# Designing a minibinder against the S4 domain protein YaaA

The starting design is a 93-residue minibinder that lays a helix and two strands against its target, the S4 domain-containing protein YaaA from a Caldilineaceae bacterium.

Target sequence: MEEYIKLDQFLKLARVVQTGGEAKFLIQSGEVTVNGVEETRRGRKLYHGDLVMIEGEEMLVMMHDVDEEDFDEQDTAEEDEVEQ

Starting design: SRREIIRRIREIFPEIFRGILRRRRRKKKKKKKKLKLKLSEEEERELIREISRALRRRLRKLGLDNITVRLNPYKKEEKGTITYIWAIILRRQ

Predicted structure:
């Protein structure tokens, strides 16, 4: 129910770093904050809505579930009038 | 003001995401009960583009044109549920 991503994984996701070693070094150097608080643990759990900041860049963690029922919907006879 | 921008994004992003998924279901006229939820790299890029465009449009309507948004998805799959985790990178122009 509460999905999370670890801080080191998130920095790789955001392409702030390319490797786990880079992430570990950056986090342990104290240059990363989570929700305004310095974080030095690479395994810090980040949840939906958390805000990560490094070197003036703000990175918002957003999560959204997609289950198989969302793709298994029969959407027949509906018009495609809505477009943008 | 920065805190307000972040709050707005937290509010509108789920609406955008769900709207796009609904449109994708309607485009698929086929019923796939075991549709693999794994998207190809190409399909993921298109999803990212759709969400990015929708988010920028909503931010523009709120008067927040000076925010650049980049989305990087990560997906985790458990028991038929895929959770997309997004890094939304905010930069002022």
């Amino acid at each position: 129910m509460e999905e999370y991503i670890k801080l080191d994984q998130f920095l790789k996701l955001a392409r702030v770093v390319q490797t786990g070693g880079e992430a570990k070094f950056l986090i342990q150097s104290g240059e990363v904050t989570v929700n305004g608080v310095e974080e030095t643990r690479r395994g810090r759990k980040l949840y939906h809505g958390d805000l990560v900041m490094i070197e003036g860049e703000e990175m918002l963690v957003m999560m959204h579930d997609v289950d198989e029922e969302d793709f298994d919907e029969q959407d027949t006879a509906e018009e495609d009038e809505v477009e943008q | 003001s920065r805190r307000e921008i972040i709050r707005r994004i937290r509010e509108i992003f789920p609406e955008i995401f769900r709207g796009i998924l609904r449109r994708r279901r309607r485009k698929k006229k086929k019923k796939k009960k075991k549709l693999k939820l794994k998207l190809s790299e190409e399909e993921e890029r298109e999803l990212i583009r759709e969400i990015s465009r929708a988010l920028r449009r909503r931010l523009r309507k709120l008067g927040l044109d000076n925010i650049t948004v980049r989305l990087n998805p990560y997906k985790k799959e458990e028991k038929g549920t895929i959770t997309y985790i997004w890094a939304i990178i905010l930069r002022r122009q």

The binder's second strand pairs antiparallel with the target's strand from Glu58 to Val66. The helix covers one face of this pairing, near target Leu60, Met62 and His64, while the first strand reaches target Leu13 and Glu3. All structures and binding outcomes here are computed by a model, not measured.

Each round makes changes to the parent sequence, the best design up to that point, and is judged against it. Changes always refer to binder residues.

## Round 1

Problem: Do F17L and I85L compromise predicted recognition of the target?

Solution: Yes, predicted recognition is compromised. In the parent sequence, helix residue Phe17 rests on target His64 and Val66, and second-strand Ile85 meets target Ile5 and Met63. The variant cannot be placed reliably. Both sites stay hydrophobic, so shape may matter, but neither change can be blamed alone.

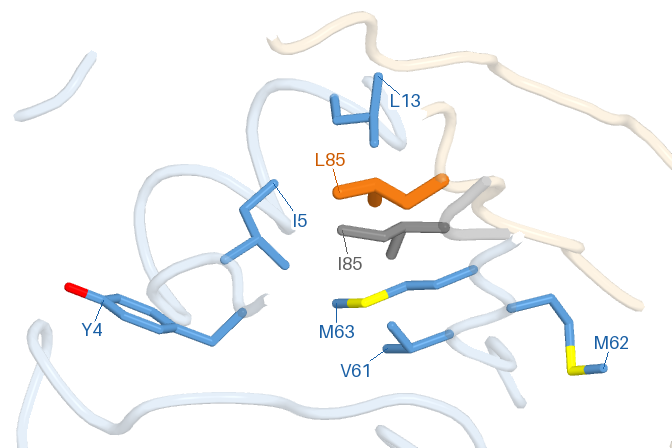
I85L near target Ile5 and Met63, with the old side chain gray, the new one orange and target residues blue. These views use one predicted model apiece and draw its polar contacts as dashes; only those that persist from model to model count as bonds in the text.

## Round 2

Problem: In which direction do F17N, R26A and E78P push predicted binding?

Solution: Steeply downward. Asn17 replaces the ring lying on target His64 and Val66 with a small polar group. Ala26 removes a helix arginine that only grazes the target. Pro78 removes a negative charge near target Glu3, but proline can disrupt a strand. With no dependable model of the complex, these effects cannot be separated.

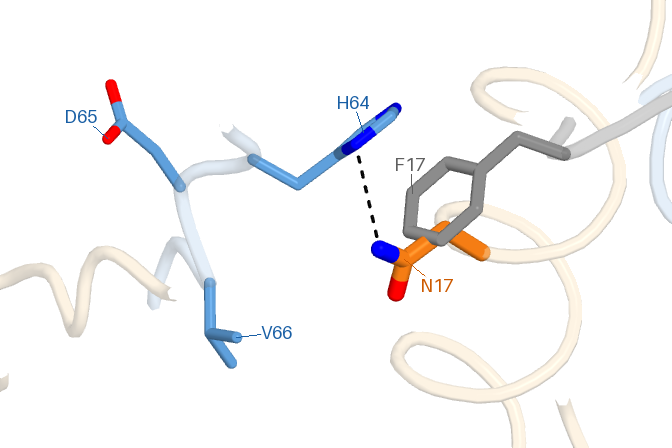
F17N beside target His64, Asp65 and Val66.

## Round 3

Problem: Characterise the predicted effect of F13I, L21F and N72L on binding.

Solution: Strongly unfavourable: modelled binding suffers badly. In the binder's helix, Phe13 lies against target Met62 and Leu21 skims target His64 and Val66. First-strand Asn72 hydrogen-bonds to the backbone of target Leu13, which a leucine side chain cannot do. The variant's placement is uncertain, and any of the changes could contribute.

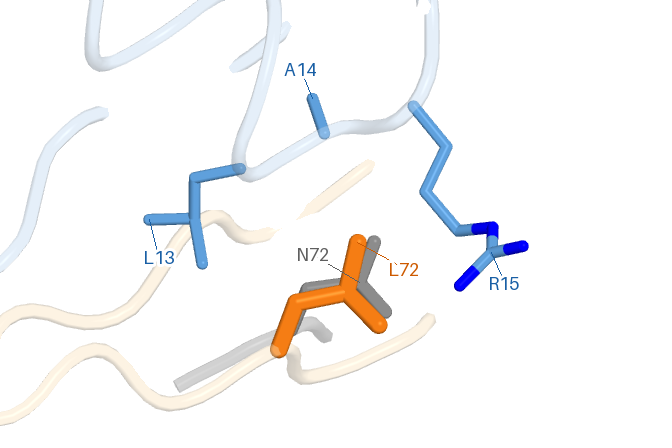
N72L beside target Leu13, Ala14 and Arg15.

## Round 4

Problem: Does the Y74V, E78L variant represent an improvement in predicted binding?

Solution: No, a regression. On the first strand, Val74 still touches target Leu13, and Leu78 replaces a like-charge pairing with packing against target Glu3. However, binder Asn72 and Ala87 stop packing on Leu13, and binder Lys76 loses its salt bridge to Glu3. These losses seem to outweigh a new hydrogen bond from Asn72 to the backbone of target Ala14.

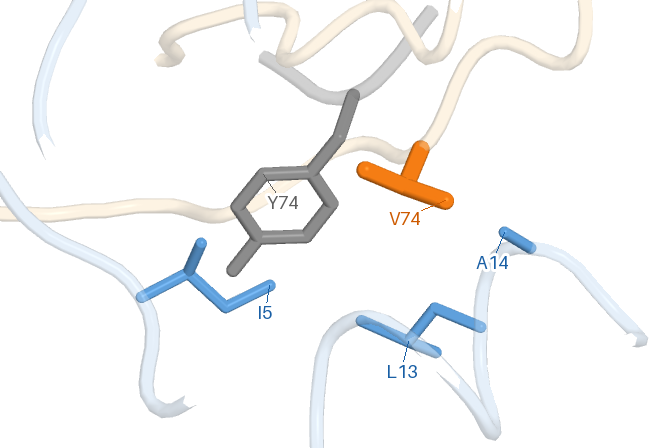
Y74V near target Ile5, Leu13 and Ala14.

## Round 5

Problem: Is F17D a good idea or a bad idea for binding?

Solution: A bad idea; predicted binding drops. The model no longer settles on a trustworthy arrangement. This lone change shows that position 17 matters: a short, charged aspartate probably cannot cover target His64 and Val66 as the ring does.

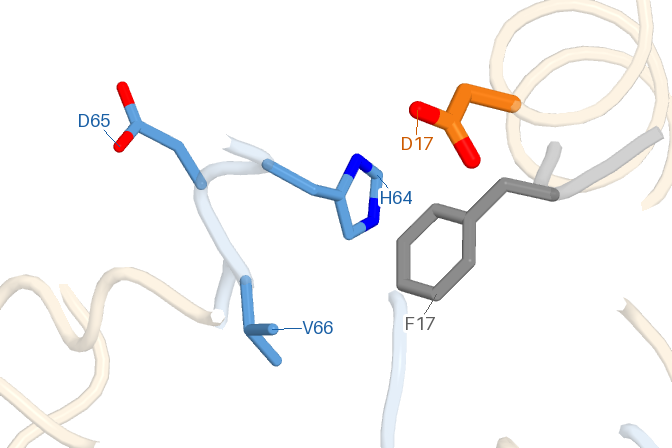
F17D next to target His64, Asp65 and Val66.

## Round 6

Problem: Does Y84E compromise predicted recognition of the target?

Solution: Yes, severely. Second-strand Tyr84 pairs through its backbone with target His64 and lays its ring on target Val66. Glutamate could form the same backbone bond, yet no reliable complex emerges. The likely causes lie in the side chain: lost ring packing and a negative charge beside an acidic stretch of the target.

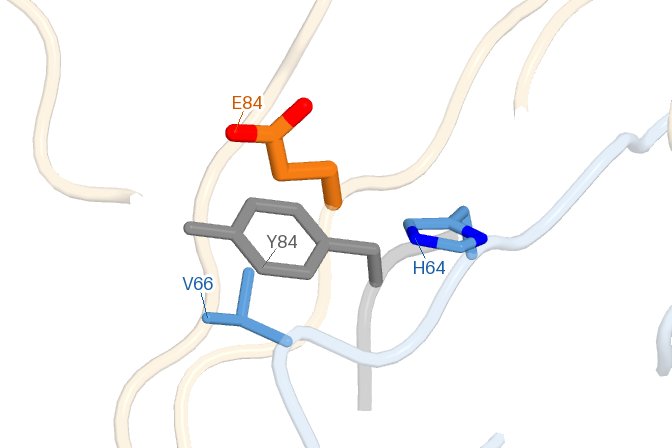
Y84E beside target His64 and Val66.

## Round 7

Problem: In which direction does I6Y push predicted binding?

Solution: Nowhere; it stays about level. Ile6, early in the helix, sits against target Leu51 and Leu60. Tyrosine keeps Leu51, gives up Leu60, and packs against and hydrogen-bonds to target Glu58. The trade appears even, so the parent sequence stands.

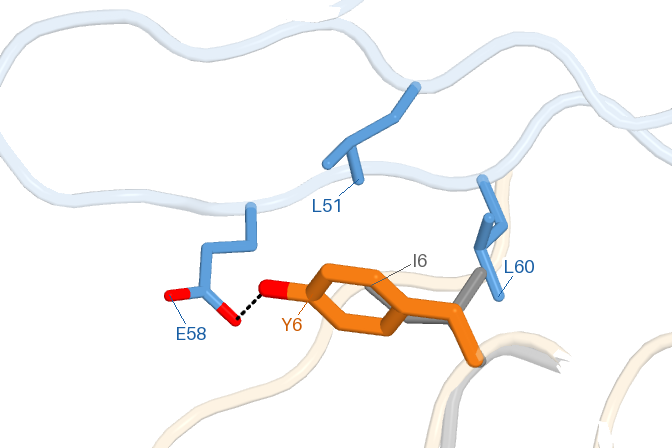
I6Y among target Leu51, Glu58 and Leu60.

## Round 8

Problem: Characterise the predicted effect of F17Y on binding.

Solution: Neutral: modelled binding is essentially unaltered. Tyr17 stays on target His64, though it no longer packs against target Val66. Every variant with leucine, asparagine or aspartate here fares worse, which suggests that the aromatic ring is the useful feature.

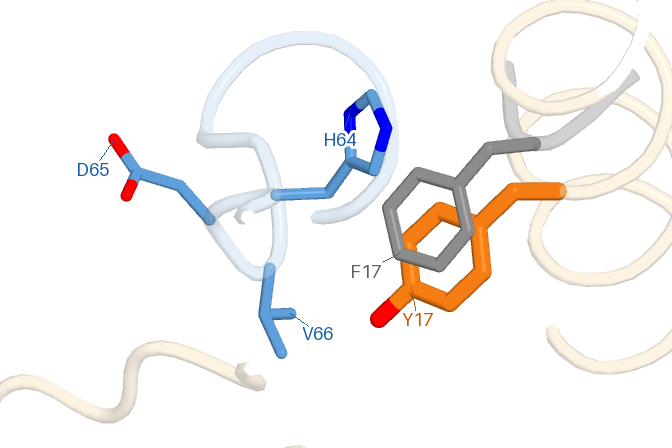
F17Y alongside target His64, Asp65 and Val66.

## Round 9

Problem: Does the R26K, R91K variant represent an improvement in predicted binding?

Solution: No; it is about the same. Lys26 loses the arginine's glancing contact with target Glu78 and Glu79. At the end of the second strand, Lys91 still lies against target Glu57 but forms no salt bridge. Binder Arg70 gains a hydrogen bond to the backbone of target Ala14, which may compensate.

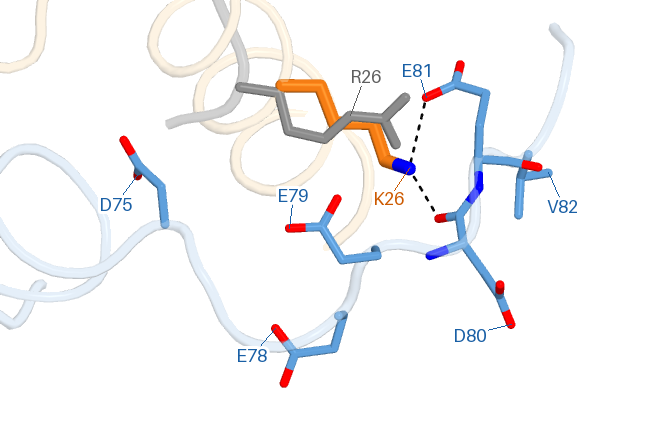
R26K near target Asp75, Glu78, Glu79 and Asp80.

## Round 10

Problem: Is I82V a good idea or a bad idea for binding?

Solution: Neither, really. Predicted binding holds steady. Position 82 hydrogen-bonds to target Val66 through its backbone, and valine, another branched residue suited to strands, preserves that bond. Binder Arg25 picks up a contact with target Asp72 without evident benefit.

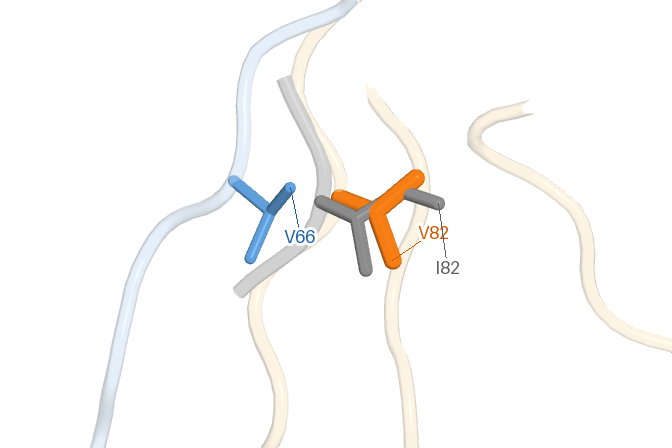
I82V next to target Val66.

## Round 11

Problem: Do R26H, L35I and L90Y compromise predicted recognition of the target?

Solution: Yes, predicted recognition is compromised. His26 makes no lasting contact, and loop residue Ile35 only brushes target Phe71, where leucine packed against it. Second-strand Tyr90 keeps its backbone bond to target Glu58 and adds packing and another hydrogen bond there. Weaker contact with Phe71 is a plausible cause, though it is not tested alone.

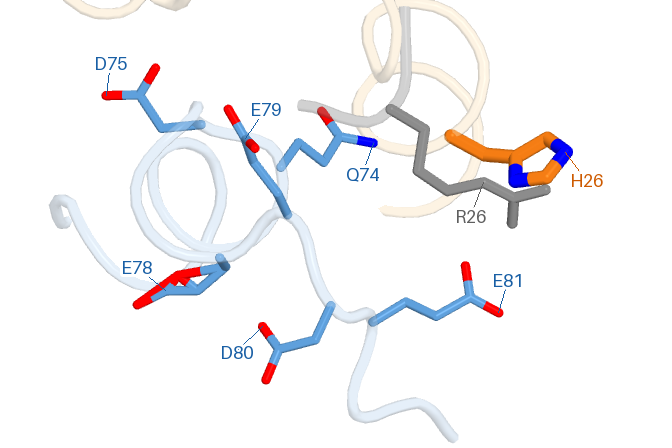
R26H near target Gln74, Asp75, Glu78 and Glu79.

## Round 12

Problem: In which direction do R26E and K33R push predicted binding?

Solution: Nowhere in particular. Glu26 has no stable contact with the target, and loop position 33 has none before or after. Binder Ile6 slips off target Leu60 at no apparent cost. Even charge reversal is tolerated at position 26, suggesting that it contributes little.

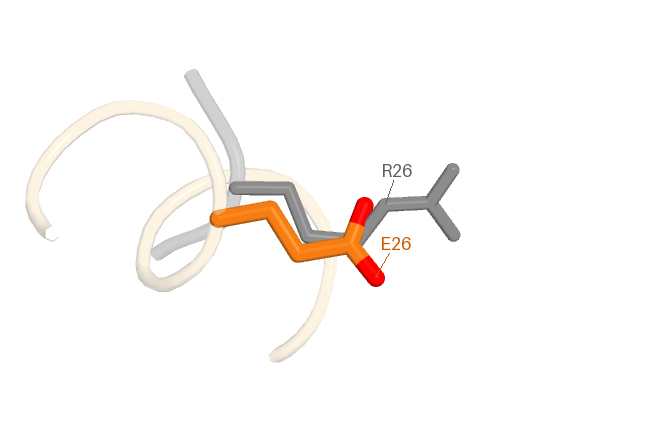
R26E, with the old binder laid onto the new pose and no target residue close enough to draw.

## Round 13

Problem: Characterise the predicted effect of R10W and L21I on binding.

Solution: Neutral: modelled binding hardly moves. Helix residue Arg10 hydrogen-bonds to the backbone of target Gly49 and packs against Gly49 and Leu60. Trp10 instead bonds to target His48 and lies on Gly49 and Met62, while Ile21 reaches target Phe71. The new contacts seem merely to replace the old, and the starting design remains the parent sequence.

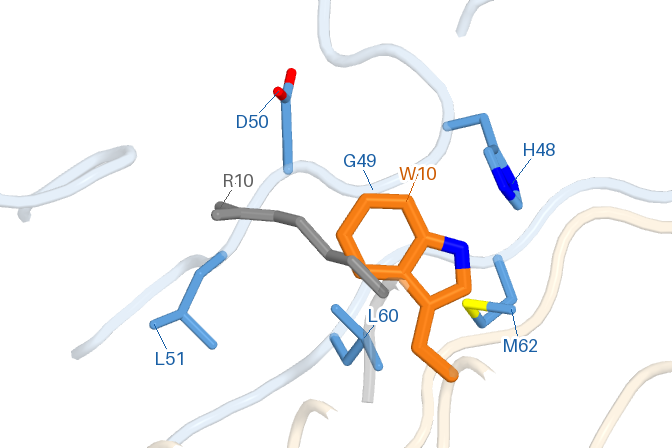
R10W near target His48, Gly49, Leu60 and Met62.

## Round 14

Problem: Does the N72H, G80S variant represent an improvement in predicted binding?

Solution: Yes, an improvement. His72 gives up the asparagine's hydrogen bond to target Leu13 but spreads across target Leu13, Ala14 and Arg15. Loop residue Ser80 only grazes target Asp67, as glycine did Val66. Binder Lys76 gains packing on target Glu3, while binder Ile6 leaves target Leu60. The broader histidine contact is an appealing explanation, but serine may contribute too. Both changes enter the parent sequence.

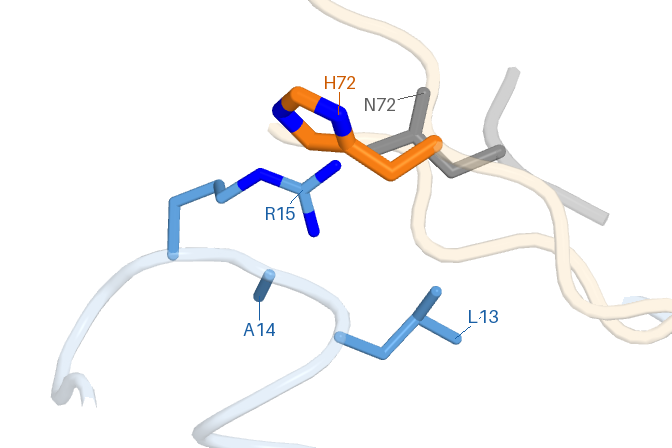
N72H against target Leu13, Ala14 and Arg15.

## Round 15

Problem: Is F13N a good idea or a bad idea for binding?

Solution: A bad idea; predicted binding drops sharply. Binder Phe13 covers target Met62, and with asparagine there the model finds no convincing placement. The isoleucine-containing variant of round 3 also fares poorly, consistent with the methionine favouring a large aromatic partner.

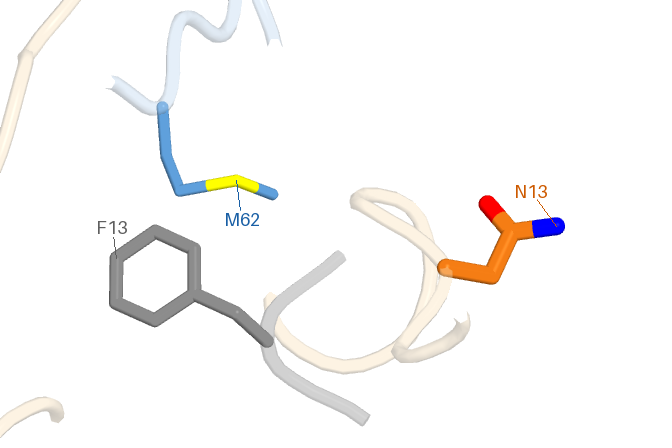
F13N near target Met62, with the variant laid onto the earlier design's pose.

## Round 16

Problem: Do K29R and Y84R compromise predicted recognition of the target?

Solution: Yes, severely. Helix position 29 loses its faint contact with target Gln74. Arg84 keeps the backbone bond to target His64, packs against His64 and Val66, and forms a salt bridge with target Glu3. But the binder shifts: its Lys76 loses Glu3 and its Arg25 leaves target Phe71, despite new contacts with target Leu60, Asp70 and Asp72. Together with round 6, this suggests that neither charge replaces the tyrosine ring well, although K29R is not separately tested.

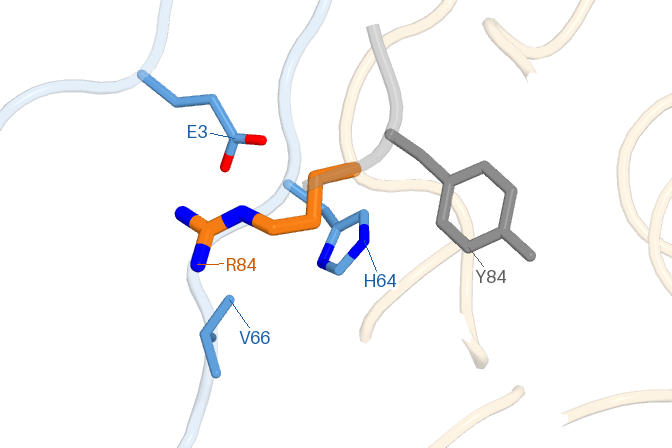
Y84R among target Glu3, His64 and Val66.

## Round 17

Problem: In which direction does K75Q push predicted binding?

Solution: Sharply upward. Neither lysine nor glutamine at this first-strand position makes steady contact with the target. Elsewhere, binder Leu21 gains packing on target Phe71 and binder Ile88 on target Leu60, while binder Ile82 loses packing on target Val66. The contacts do not explain so large a gain, and the effect may be indirect. K75Q joins the parent sequence.

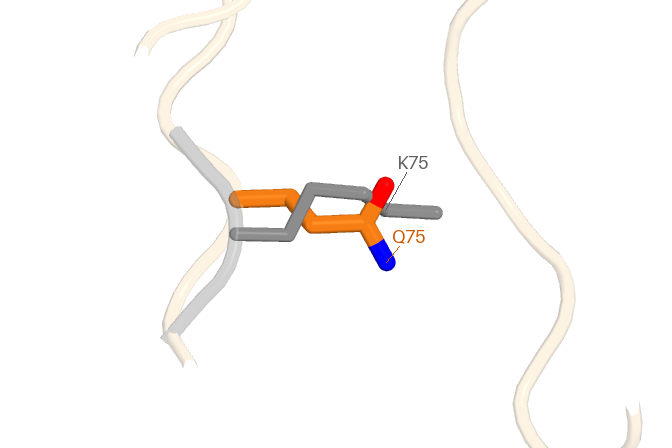
K75Q, with no target residue near enough to draw.

## Round 18

Problem: Characterise the predicted effect of R22T and L37H on binding.

Solution: Unfavourable: modelled binding suffers. Helix residue Arg22 skims target Asp70 and Phe71, and loop residue Leu37 rests on target Asp67 and Glu68. Neither replacement holds a contact, and binder Leu21 also loses Phe71. Together the changes appear to loosen the hold on this acidic segment.

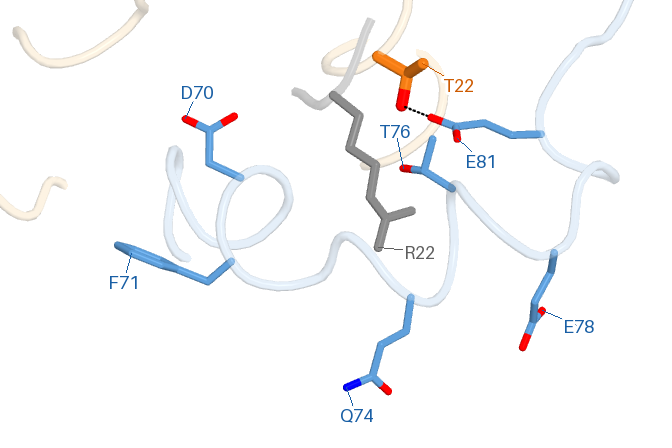
R22T near target Asp70, Phe71 and Gln74.

## Round 19

Problem: Does the R10K, P73M, K76R variant represent an improvement in predicted binding?

Solution: Yes, an improvement. Lys10 preserves the arginine's contacts with target Gly49 and Leu60. Met73, like proline, only skims target Leu13. Arg76 keeps the salt bridge to target Glu3, trading packing there for a hydrogen bond to the backbone of target Tyr4, and binder Thr83 gains packing on target Asp65. Removing proline might also steady the first strand, but no change can be credited alone. All three are kept.

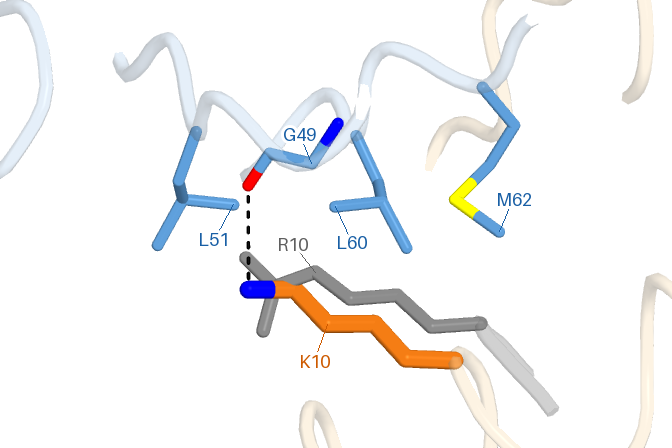
R10K near target Gly49, Leu51, Leu60 and Met62.

## What the target wants

The best design comes from round 19 and carries R10K, N72H, P73M, K75Q, K76R and G80S. It is predicted to bind far better than the start, with a confidently modelled interface.

Final design: SRREIIRRIKEIFPEIFRGILRRRRRKKKKKKKKLKLKLSEEEERELIREISRALRRRLRKLGLDNITVRLHMYQREEKSTITYIWAIILRRQ

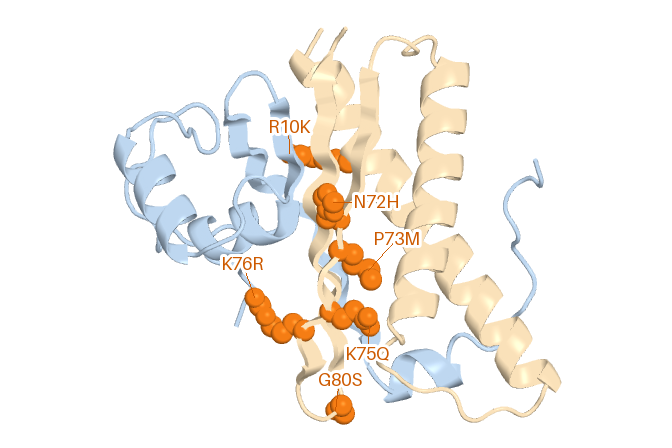
The whole final complex, with the target pale blue, the binder pale orange and side chains that differ from the start as orange spheres.

The predictions favour a binder that extends the target's sheet, with positions 82, 84, 86, 88 and 90 bonding through their backbones along target Val66 to Glu58. Hydrophobic side chains accompany this pairing: binder Trp86 and Ile88 lie on target Met62, Ile85 on target Ile5 and Met63, and Ala87 on target Phe10, Leu13 and Ala14.

Aromatic rings are favoured at binder position 13 over target Met62, position 17 over target His64, and position 84 over target Val66. Phenylalanine and tyrosine both serve at 17.

Around this core, the best design places His72 against target Leu13 to Arg15, Arg76 against target Glu3, and Leu37 against target Glu68. It also favours glutamine over lysine at binder position 75, for reasons the contacts leave unclear. Binder positions 6, 10 and 26 tolerate quite different side chains.

The predictions argue against small polar or charged replacements for the aromatic residues, and against combinations that loosen packing around target Leu13 or Phe71. An added hydrogen bond or salt bridge brings no assured gain when the surrounding packing is lost.